Shaping a nanobody against an AIG2-like protein

A tryptophan on a helix, with a proline beside it and a lysine one turn away, is the landmark of this binding site. The rest is formed by a second helical stretch and by nearby loops bearing tyrosine and acidic residues. The target is a gamma-glutamylcyclotransferase AIG2-like domain-containing protein from Nitrobacteraceae, and the binder is a nanobody of 119 residues. Every structure and outcome here is a computer prediction, and nothing has been measured in a lab.

The target sequence: MTERLFVYGTLRRGSRHPWAAKLAASATCLGEARYNGRLYRITHYPGVVPSTQPDEWAYGDVFELRDPEILTALDAYEGCGPDDAEPTQYLRKLQKMTLADGTVVEAWMYVYNWSLENRERIKSGRFDEVES

The starting nanobody: QVQLQESGGGLVQPGGSLRLSCAASGFTFSIYDMYWVRQAPEKGLEWVSTIMWFGNITYYKDSVKGRFTVSRDNAKNTLYLQMNSLKPEDAAQYYCARGTKTEDPFAYRGQGTQVTVSS

Here is the predicted structure of the unmutated complex.
Amino acid sequence: MTERLFVYGTLRRGSRHPWAAKLAASATCLGEARYNGRLYRITHYPGVVPSTQPDEWAYGDVFELRDPEILTALDAYEGCGPDDAEPTQYLRKLQKMTLADGTVVEAWMYVYNWSLENRERIKSGRFDEVES
Amino acid sequence: QVQLQESGGGLVQPGGSLRLSCAASGFTFSIYDMYWVRQAPEKGLEWVSTIMWFGNITYYKDSVKGRFTVSRDNAKNTLYLQMNSLKPEDAAQYYCARGTKTEDPFAYRGQGTQVTVSS
């Protein structure tokens, strides 16, 4: 079973973050996709939650993972690994998104799991990278 | 819970070498990226090096590149920093650190080990 990962923030292609480089080196990018969700600025990193409105999108890259064991280390990096106390700030969930050619795929993504009260909604659905 | 214990500091002449160690416990060391940071008197924390969780991807501050080597032994839950060609500006308290995206990169760090370079 092929595992896929959708990233919408600091792990997207072209990021200088070390984890983005690791992901790019160890996976095949299937291209940009859009997810029916709302994108928020948390701090220097974003969060996405599912949307009930059909015209709300968060954009990201879908990677096909050559070694799905990378997800264990990525869960730790995202703060939802085995050593992290619940409720974690993110939950890794299998979600559906649409590639640029219209193909619907399933991919893992890190869904934001804390309060969004007073967080800035990024209506463009595209996160500007910030210094980490 | 999370515990980091640095060791291996000391007094060394310019051009000399030291090897720092960091013993880790209270978390699954082998799945976390690890960092070395340092602090000179009356200065802020300065990032020195990063090593990715499985140990084959490393990053260095420009001023130490080629002189310092970070490594890890995941079986022993230990992080290392080999420091060669030491200079007076390398003198600092050295800390190992664990961080994630949702934490301050230096949220968990040990008590540090002092490196002194006397000219």

Numbering runs sequentially along each chain and follows no antibody scheme. Of the nanobody's three binding loops, CDR1 lies along the target's T72, A73 and A76 and reaches D83. CDR2 covers target P18, W19 and K22, while CDR3 places its K101 among target Y45, Y77, E78 and Y90. Each round mutates the best design so far.

Round 1 makes I31->V in CDR1, where the isoleucine rests against target T72, A73, A76 and P82. The predicted affinity of the variant, set against the starting design, comes out even, and I31 stays. Valine, one carbon shorter, keeps only the alanines, which suggests that reaching T72 and P82 adds little.

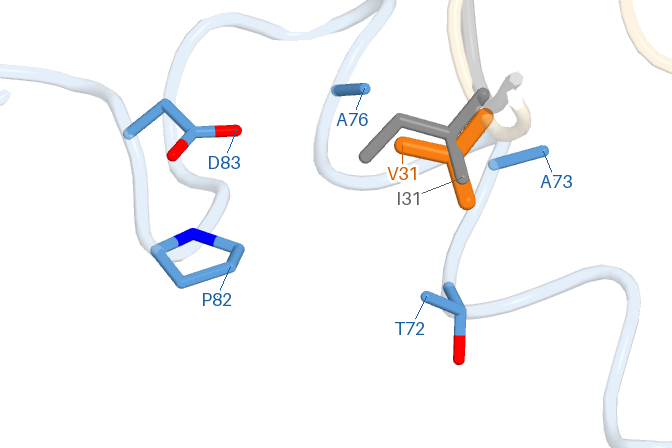
I31->V beside target T72, A73, A76, P82 and D83, with the old side chain gray, the new one orange and the target's residues blue. Here and below, any dashes link polar atoms that lie close in one sampled model; a bond that most other predictions lack is treated as absent in the text.

Round 2 pairs G55->D with T102->R. The glycine has no steady contact, and the threonine lies against target Q89 and Y90. With these mutations, predicted binding comes out weaker than for the best design so far. The variant cannot be placed reliably on the target, so neither new charge can be singled out.

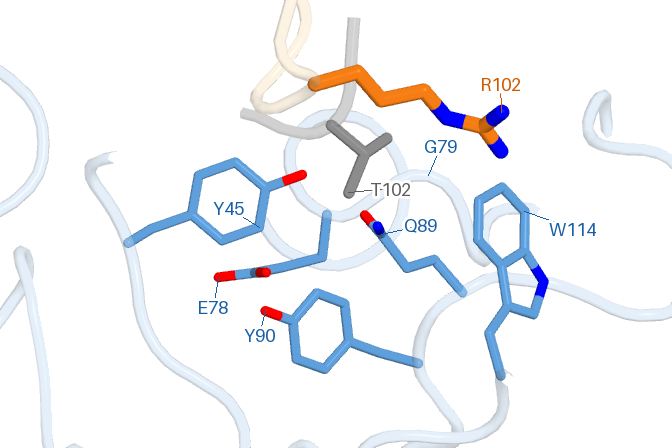
T102->R near target Y45, E78, Q89 and Y90.

Round 3 combines Y32->H, D33->N and I57->P. The tyrosine touches target A76 and hydrogen-bonds to D83, the aspartate hydrogen-bonds to target W19, and the isoleucine leans on target K22. As a result of the three mutations, predicted affinity decreases. No dependable pose emerges. Proline may distort CDR2, but any of the changes could be responsible.

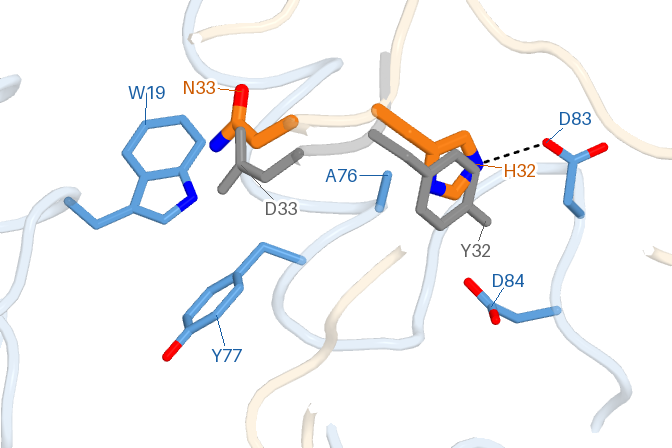
Y32->H and D33->N with target W19, A76, Y77 and D83.

Round 4 tries T28->R. The threonine hydrogen-bonds to target D83 through both backbone and side chain. The variant's computed affinity, set against the best design so far, comes out behind, and its pose is uncertain. Arginine near an aspartate looks attractive, but a long side chain probably cannot reproduce the close-range bond of the threonine hydroxyl.

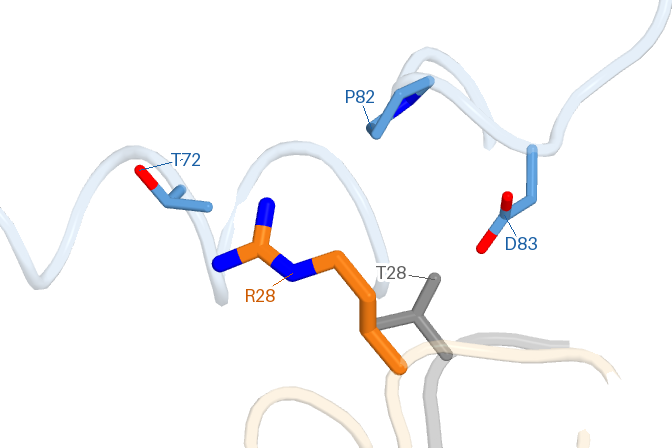
T28->R next to target T72, P82 and D83.

Round 5 makes T100->G in CDR3, where the threonine sits against target Y77. With T100->G, modelled binding comes out stronger, and the mutation is kept. Glycine only grazes Y77, but the backbone of binder K101 now hydrogen-bonds to target Q89, and binder E103 meets target T43 and forms a salt bridge with R119. Some packing on target K22, I70 and Q89 is lost. The benefit seems indirect, with the loop settling differently once the threonine is gone.

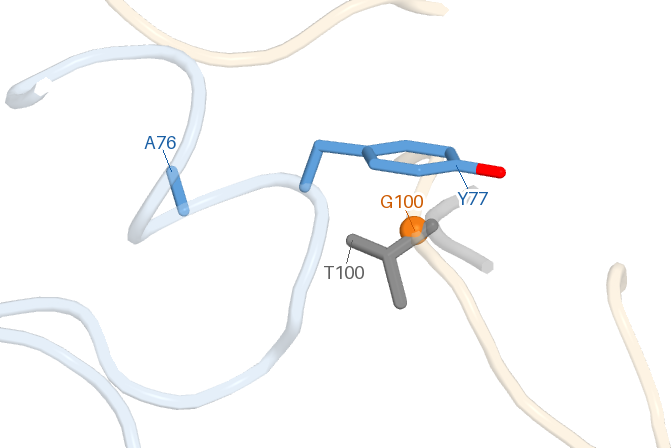
T100->G beside target A76 and Y77.

Round 6 joins K101->N and E103->W. The lysine lies among target Y45, Y77 and Y90, pairs with E78, and makes backbone hydrogen bonds to Y77 and Q89. The glutamate touches target T43 and pairs with R119. As a result of these mutations, expected affinity decreases sharply. There is no trustworthy pose to inspect, but neither replacement can form a salt bridge, and asparagine is probably too short to lie along the tyrosine rings.

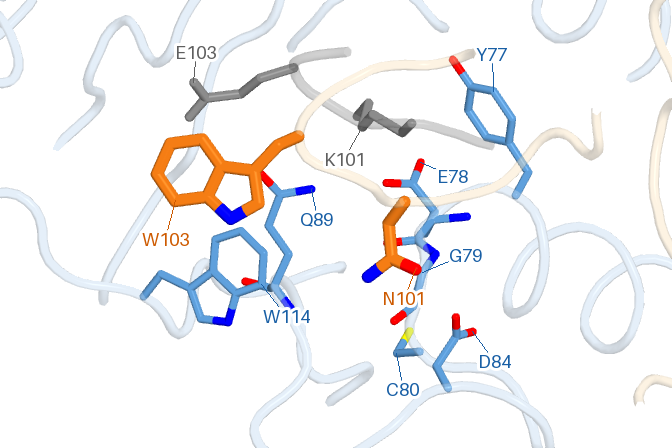
K101->N and E103->W, laid onto the earlier design's pose, near target Y77, E78, D84 and Q89.

Round 7 makes F54->N in CDR2, where the phenylalanine only brushes target K22. The predicted affinity of this variant comes out ahead of the best design so far, and N54 is carried forward. Asparagine makes just as little contact, but binder M52, W53 and I57 now all press on K22. Removing a bulky, underused ring may let its neighbours close in.

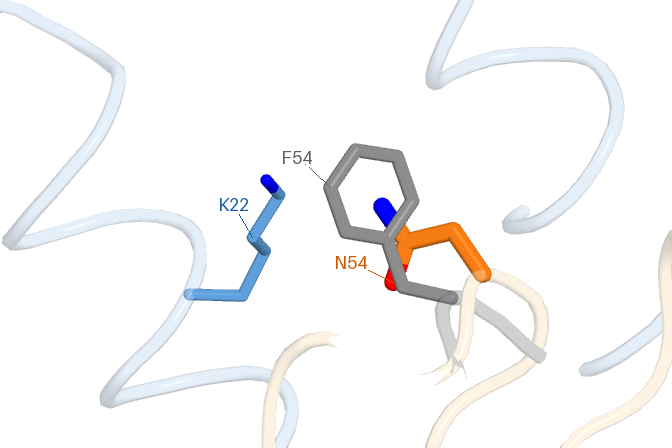
F54->N with target K22.

Round 8 brings W53->Y and T102->S. The tryptophan contacts target W19, K22 and A73, while the threonine skims target H44 and Y45. With both mutations, computed binding comes out far stronger, and both are kept. Tyrosine holds on to W19 and A73, and serine remains peripheral. Binder I31 gains contact with target A73, binder R98 pairs with target D84, and binder E103 adds a backbone hydrogen bond to target Y45. Smaller side chains may seat the whole nanobody better, though the credit cannot be divided.

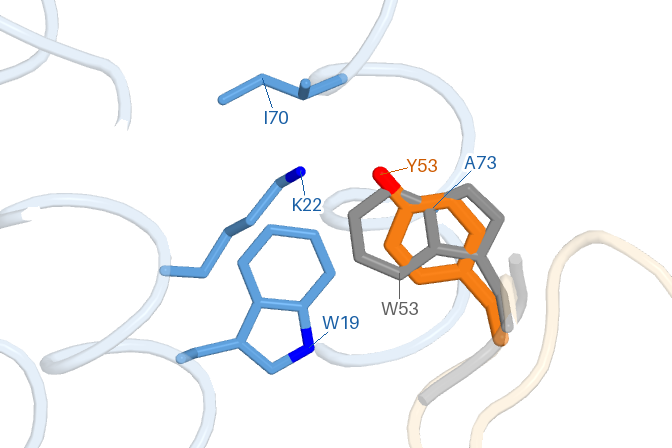
W53->Y among target W19, K22, I70 and A73.

Round 9 combines T28->Y, Y32->R and K101->Y. The threonine bonds to target D83, the tyrosine rests on target A76 and D83, and the lysine occupies the target's tyrosine cluster beside E78. As a result of the mutations, predicted affinity decreases greatly. The pose is unresolved. As in round 6, the lysine's charge is gone, a plausible cause that cannot be separated from the accompanying changes.

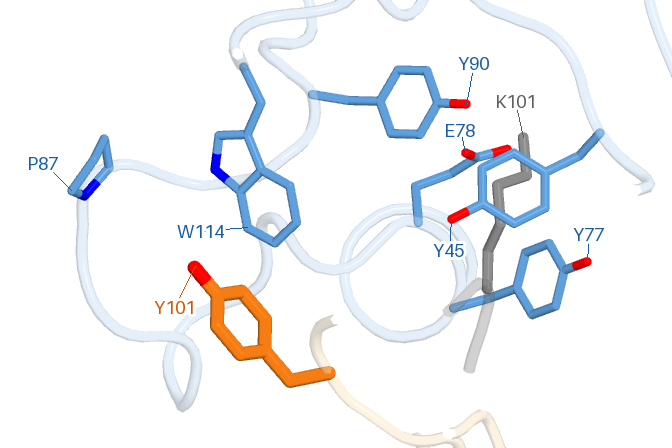
K101->Y, laid onto the earlier design's pose, with target Y45, Y77, E78 and Y90.

Round 10 makes E103->Q. The glutamate touches target T43, has a backbone hydrogen bond to Y45 and pairs with R119. The modelled affinity of the variant, set against the best design so far, comes out behind. Glutamine retains the T43 and Y45 contacts and adds target I42 and a hydrogen bond to Q89, but the salt bridge disappears. Since the two side chains are nearly the same shape, the charge is probably worth more than these neutral additions.

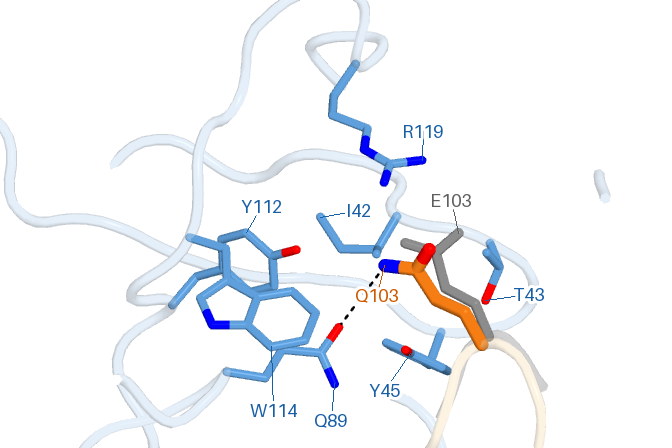
E103->Q near target I42, T43, Y45, Q89 and R119.

Round 11 applies F27->E, Y53->N and I57->L. The phenylalanine lies against target D83, the tyrosine against target W19 and A73, and the isoleucine against target K22. With these mutations, predicted binding comes out much weaker. No reliable placement is found, but a negative charge near D83 and the loss of the ring beside W19 are both reasonable suspects.

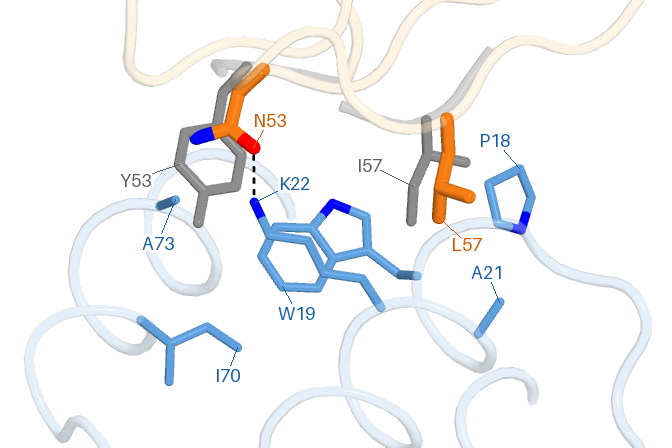
Y53->N and I57->L with target W19, A21, K22 and A73.

Round 12 applies D33->M, N56->E and G100->V. The aspartate hydrogen-bonds to target W19, the asparagine has no lasting contact, and the glycine grazes target Y77. As a result of the three mutations, predicted affinity increases, and all are carried forward. Methionine spreads over target P18, W19 and Y77, glutamate forms a salt bridge with target K22, and valine lightly touches target A76, Y77 and G79. The bridge from binder R98 to target D84 is lost. Nonpolar packing around W19 and the new charge pair probably outweigh that loss, although no mutation is tested alone.

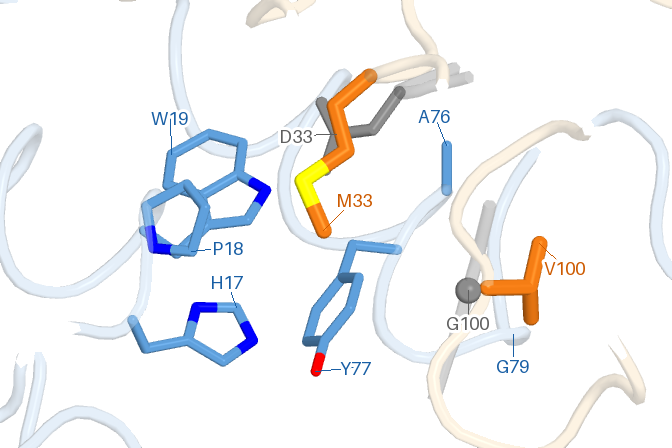
D33->M and G100->V among target P18, W19, A76, Y77 and G79.

Round 13 couples I31->V with V100->W. The isoleucine covers target T72, A73, A76 and P82, and the valine skims target A76, Y77 and G79. The variant's expected affinity comes out behind that of the best design so far. Binder V31 again keeps only the alanines, and the tryptophan, for all its size, hardly reaches Y77. Because I31->V alone makes little difference in round 1, suspicion falls on the tryptophan, though the surrounding design has since changed.

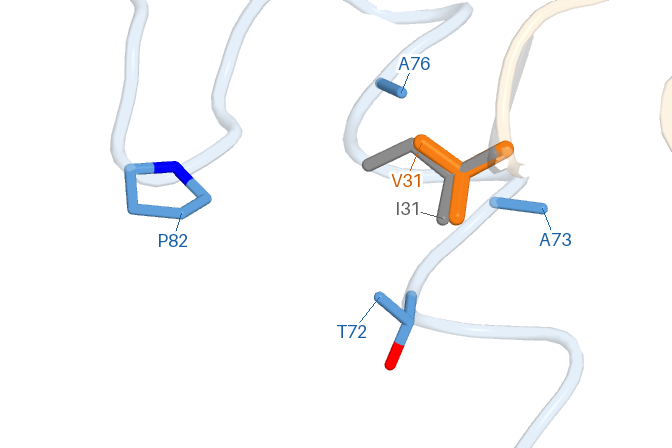
I31->V against target T72, A73, A76 and P82.

Round 14 makes Y59->Q, replacing a ring that rests on target P18. With Y59->Q, computed binding comes out about equal to the best design so far, which keeps its tyrosine. Glutamine still touches P18 and adds a hydrogen bond to the backbone of target R16, apparently a fair exchange for the ring.

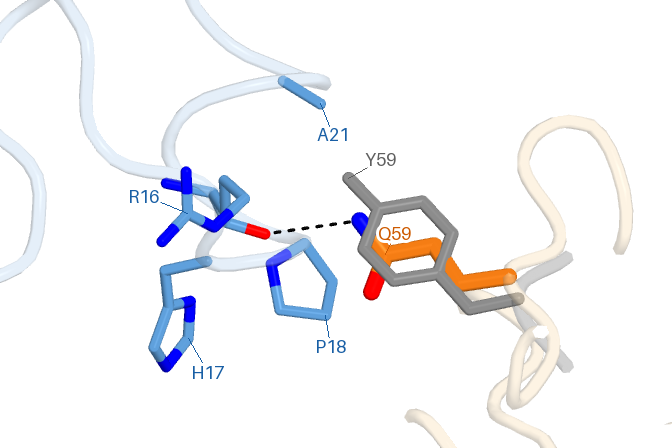
Y59->Q beside target R16, H17, P18 and A21.

Round 15 combines Y53->D, G99->Y and S102->I. The tyrosine contacts target W19, K22 and A73, the glycine brushes target Y77, and the serine just reaches target Y45 and Q89. As a result of these mutations, modelled affinity decreases steeply. Aspartate pairs with K22 but gives up the ring's packing, while binder E56 loses its own bridge to that lysine and binder I57 loses its contact there. The new Y99 meets target H17, P18 and Y77 as binder M33 leaves Y77, and I102 stays marginal. The new contacts seem largely to displace existing ones.

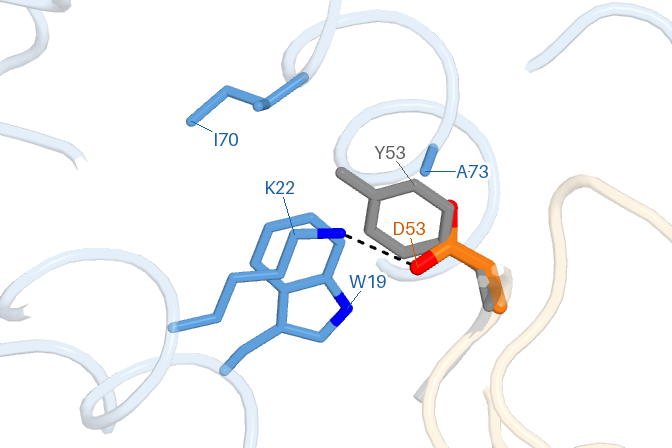
Y53->D with target W19, K22, I70 and A73.

Round 16 makes M52->V, where the methionine spans target P18, W19 and K22. The predicted affinity of the variant, set against the best design so far, comes out behind. Valine makes no consistent contact, and binder M33 loses its hold on target Y77. A short, branched side chain probably lacks the reach this position needs, even though it is nonpolar.

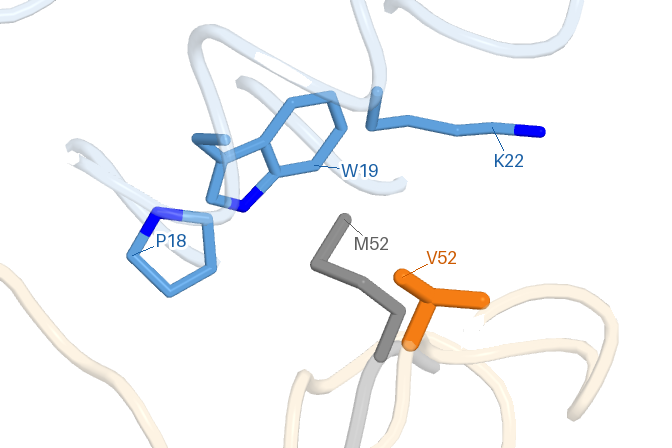
M52->V near target P18, W19 and K22.

Round 17 applies Y53->W, E56->N and V100->T, each a return to the starting residue. The tyrosine touches target W19, K22 and A73, the glutamate pairs with K22, and the valine grazes target A76, Y77 and G79. With these mutations, predicted binding comes out far weaker than for the best design so far. Tryptophan keeps the tyrosine's partners and adds target I70, asparagine loses the salt bridge, and threonine touches the target only lightly. The missing charge pair may matter, but the contacts do not fully explain so large a drop.

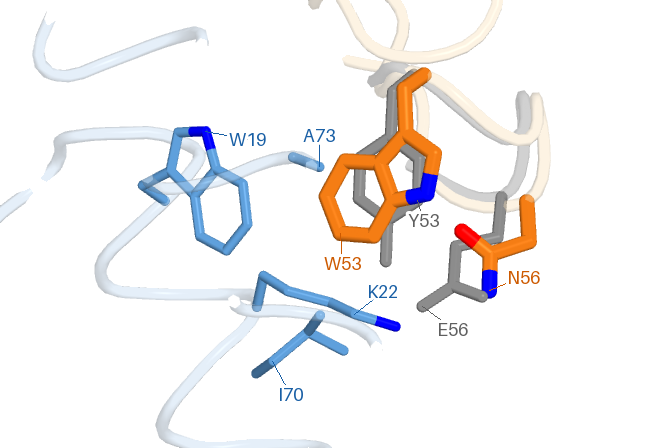
Y53->W and E56->N beside target W19, K22, I70 and A73.

The best design overall is the one from round 12. It carries D33->M, W53->Y, F54->N, N56->E, T100->V and T102->S, has a confidently modelled interface, and is predicted to bind far better than the starting nanobody.

Its sequence: QVQLQESGGGLVQPGGSLRLSCAASGFTFSIYMMYWVRQAPEKGLEWVSTIMYNGEITYYKDSVKGRFTVSRDNAKNTLYLQMNSLKPEDAAQYYCARGVKSEDPFAYRGQGTQVTVSS

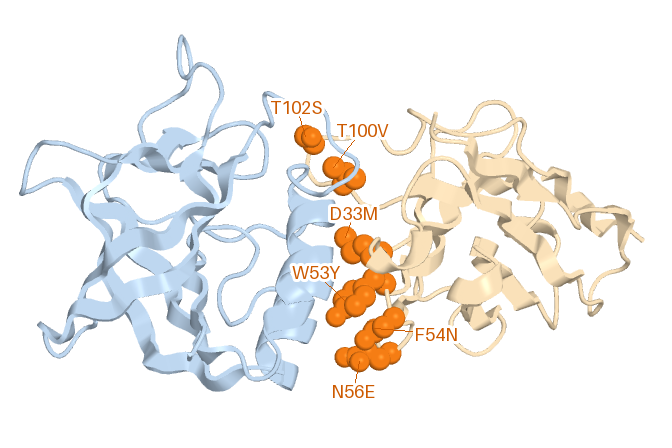
The whole final complex, with the target pale blue, the binder pale orange and the side chains that differ from the start as orange spheres.

The predictions favor a binder that covers the target's P18 and W19 with long, flexible nonpolar side chains, here M33 and M52, and with an aromatic ring at position 53. Tyrosine appears there in the best designs, although it is never compared with tryptophan in isolation. They also favor opposite charges around the site: binder E56 for target K22, binder E103 for target R119 (a pairing seen in the intermediate designs), and binder K101 for target E78, with the lysine's carbon chain lying among the target's tyrosines. In CDR1, T28 and Y32 supply hydrogen bonds to target D83. Binder position 31 accepts isoleucine or valine, and position 59 tyrosine or glutamine.

The same predictions argue against shortening the binder's M52, neutralizing E103 or putting arginine at 28, and every variant that replaces K101 or removes the ring at 53 fares much worse, always alongside other mutations. Positions 54, 100 and 102 touch the target only lightly, and the favored designs keep them modest in size, probably leaving their neighbours room to settle against the target.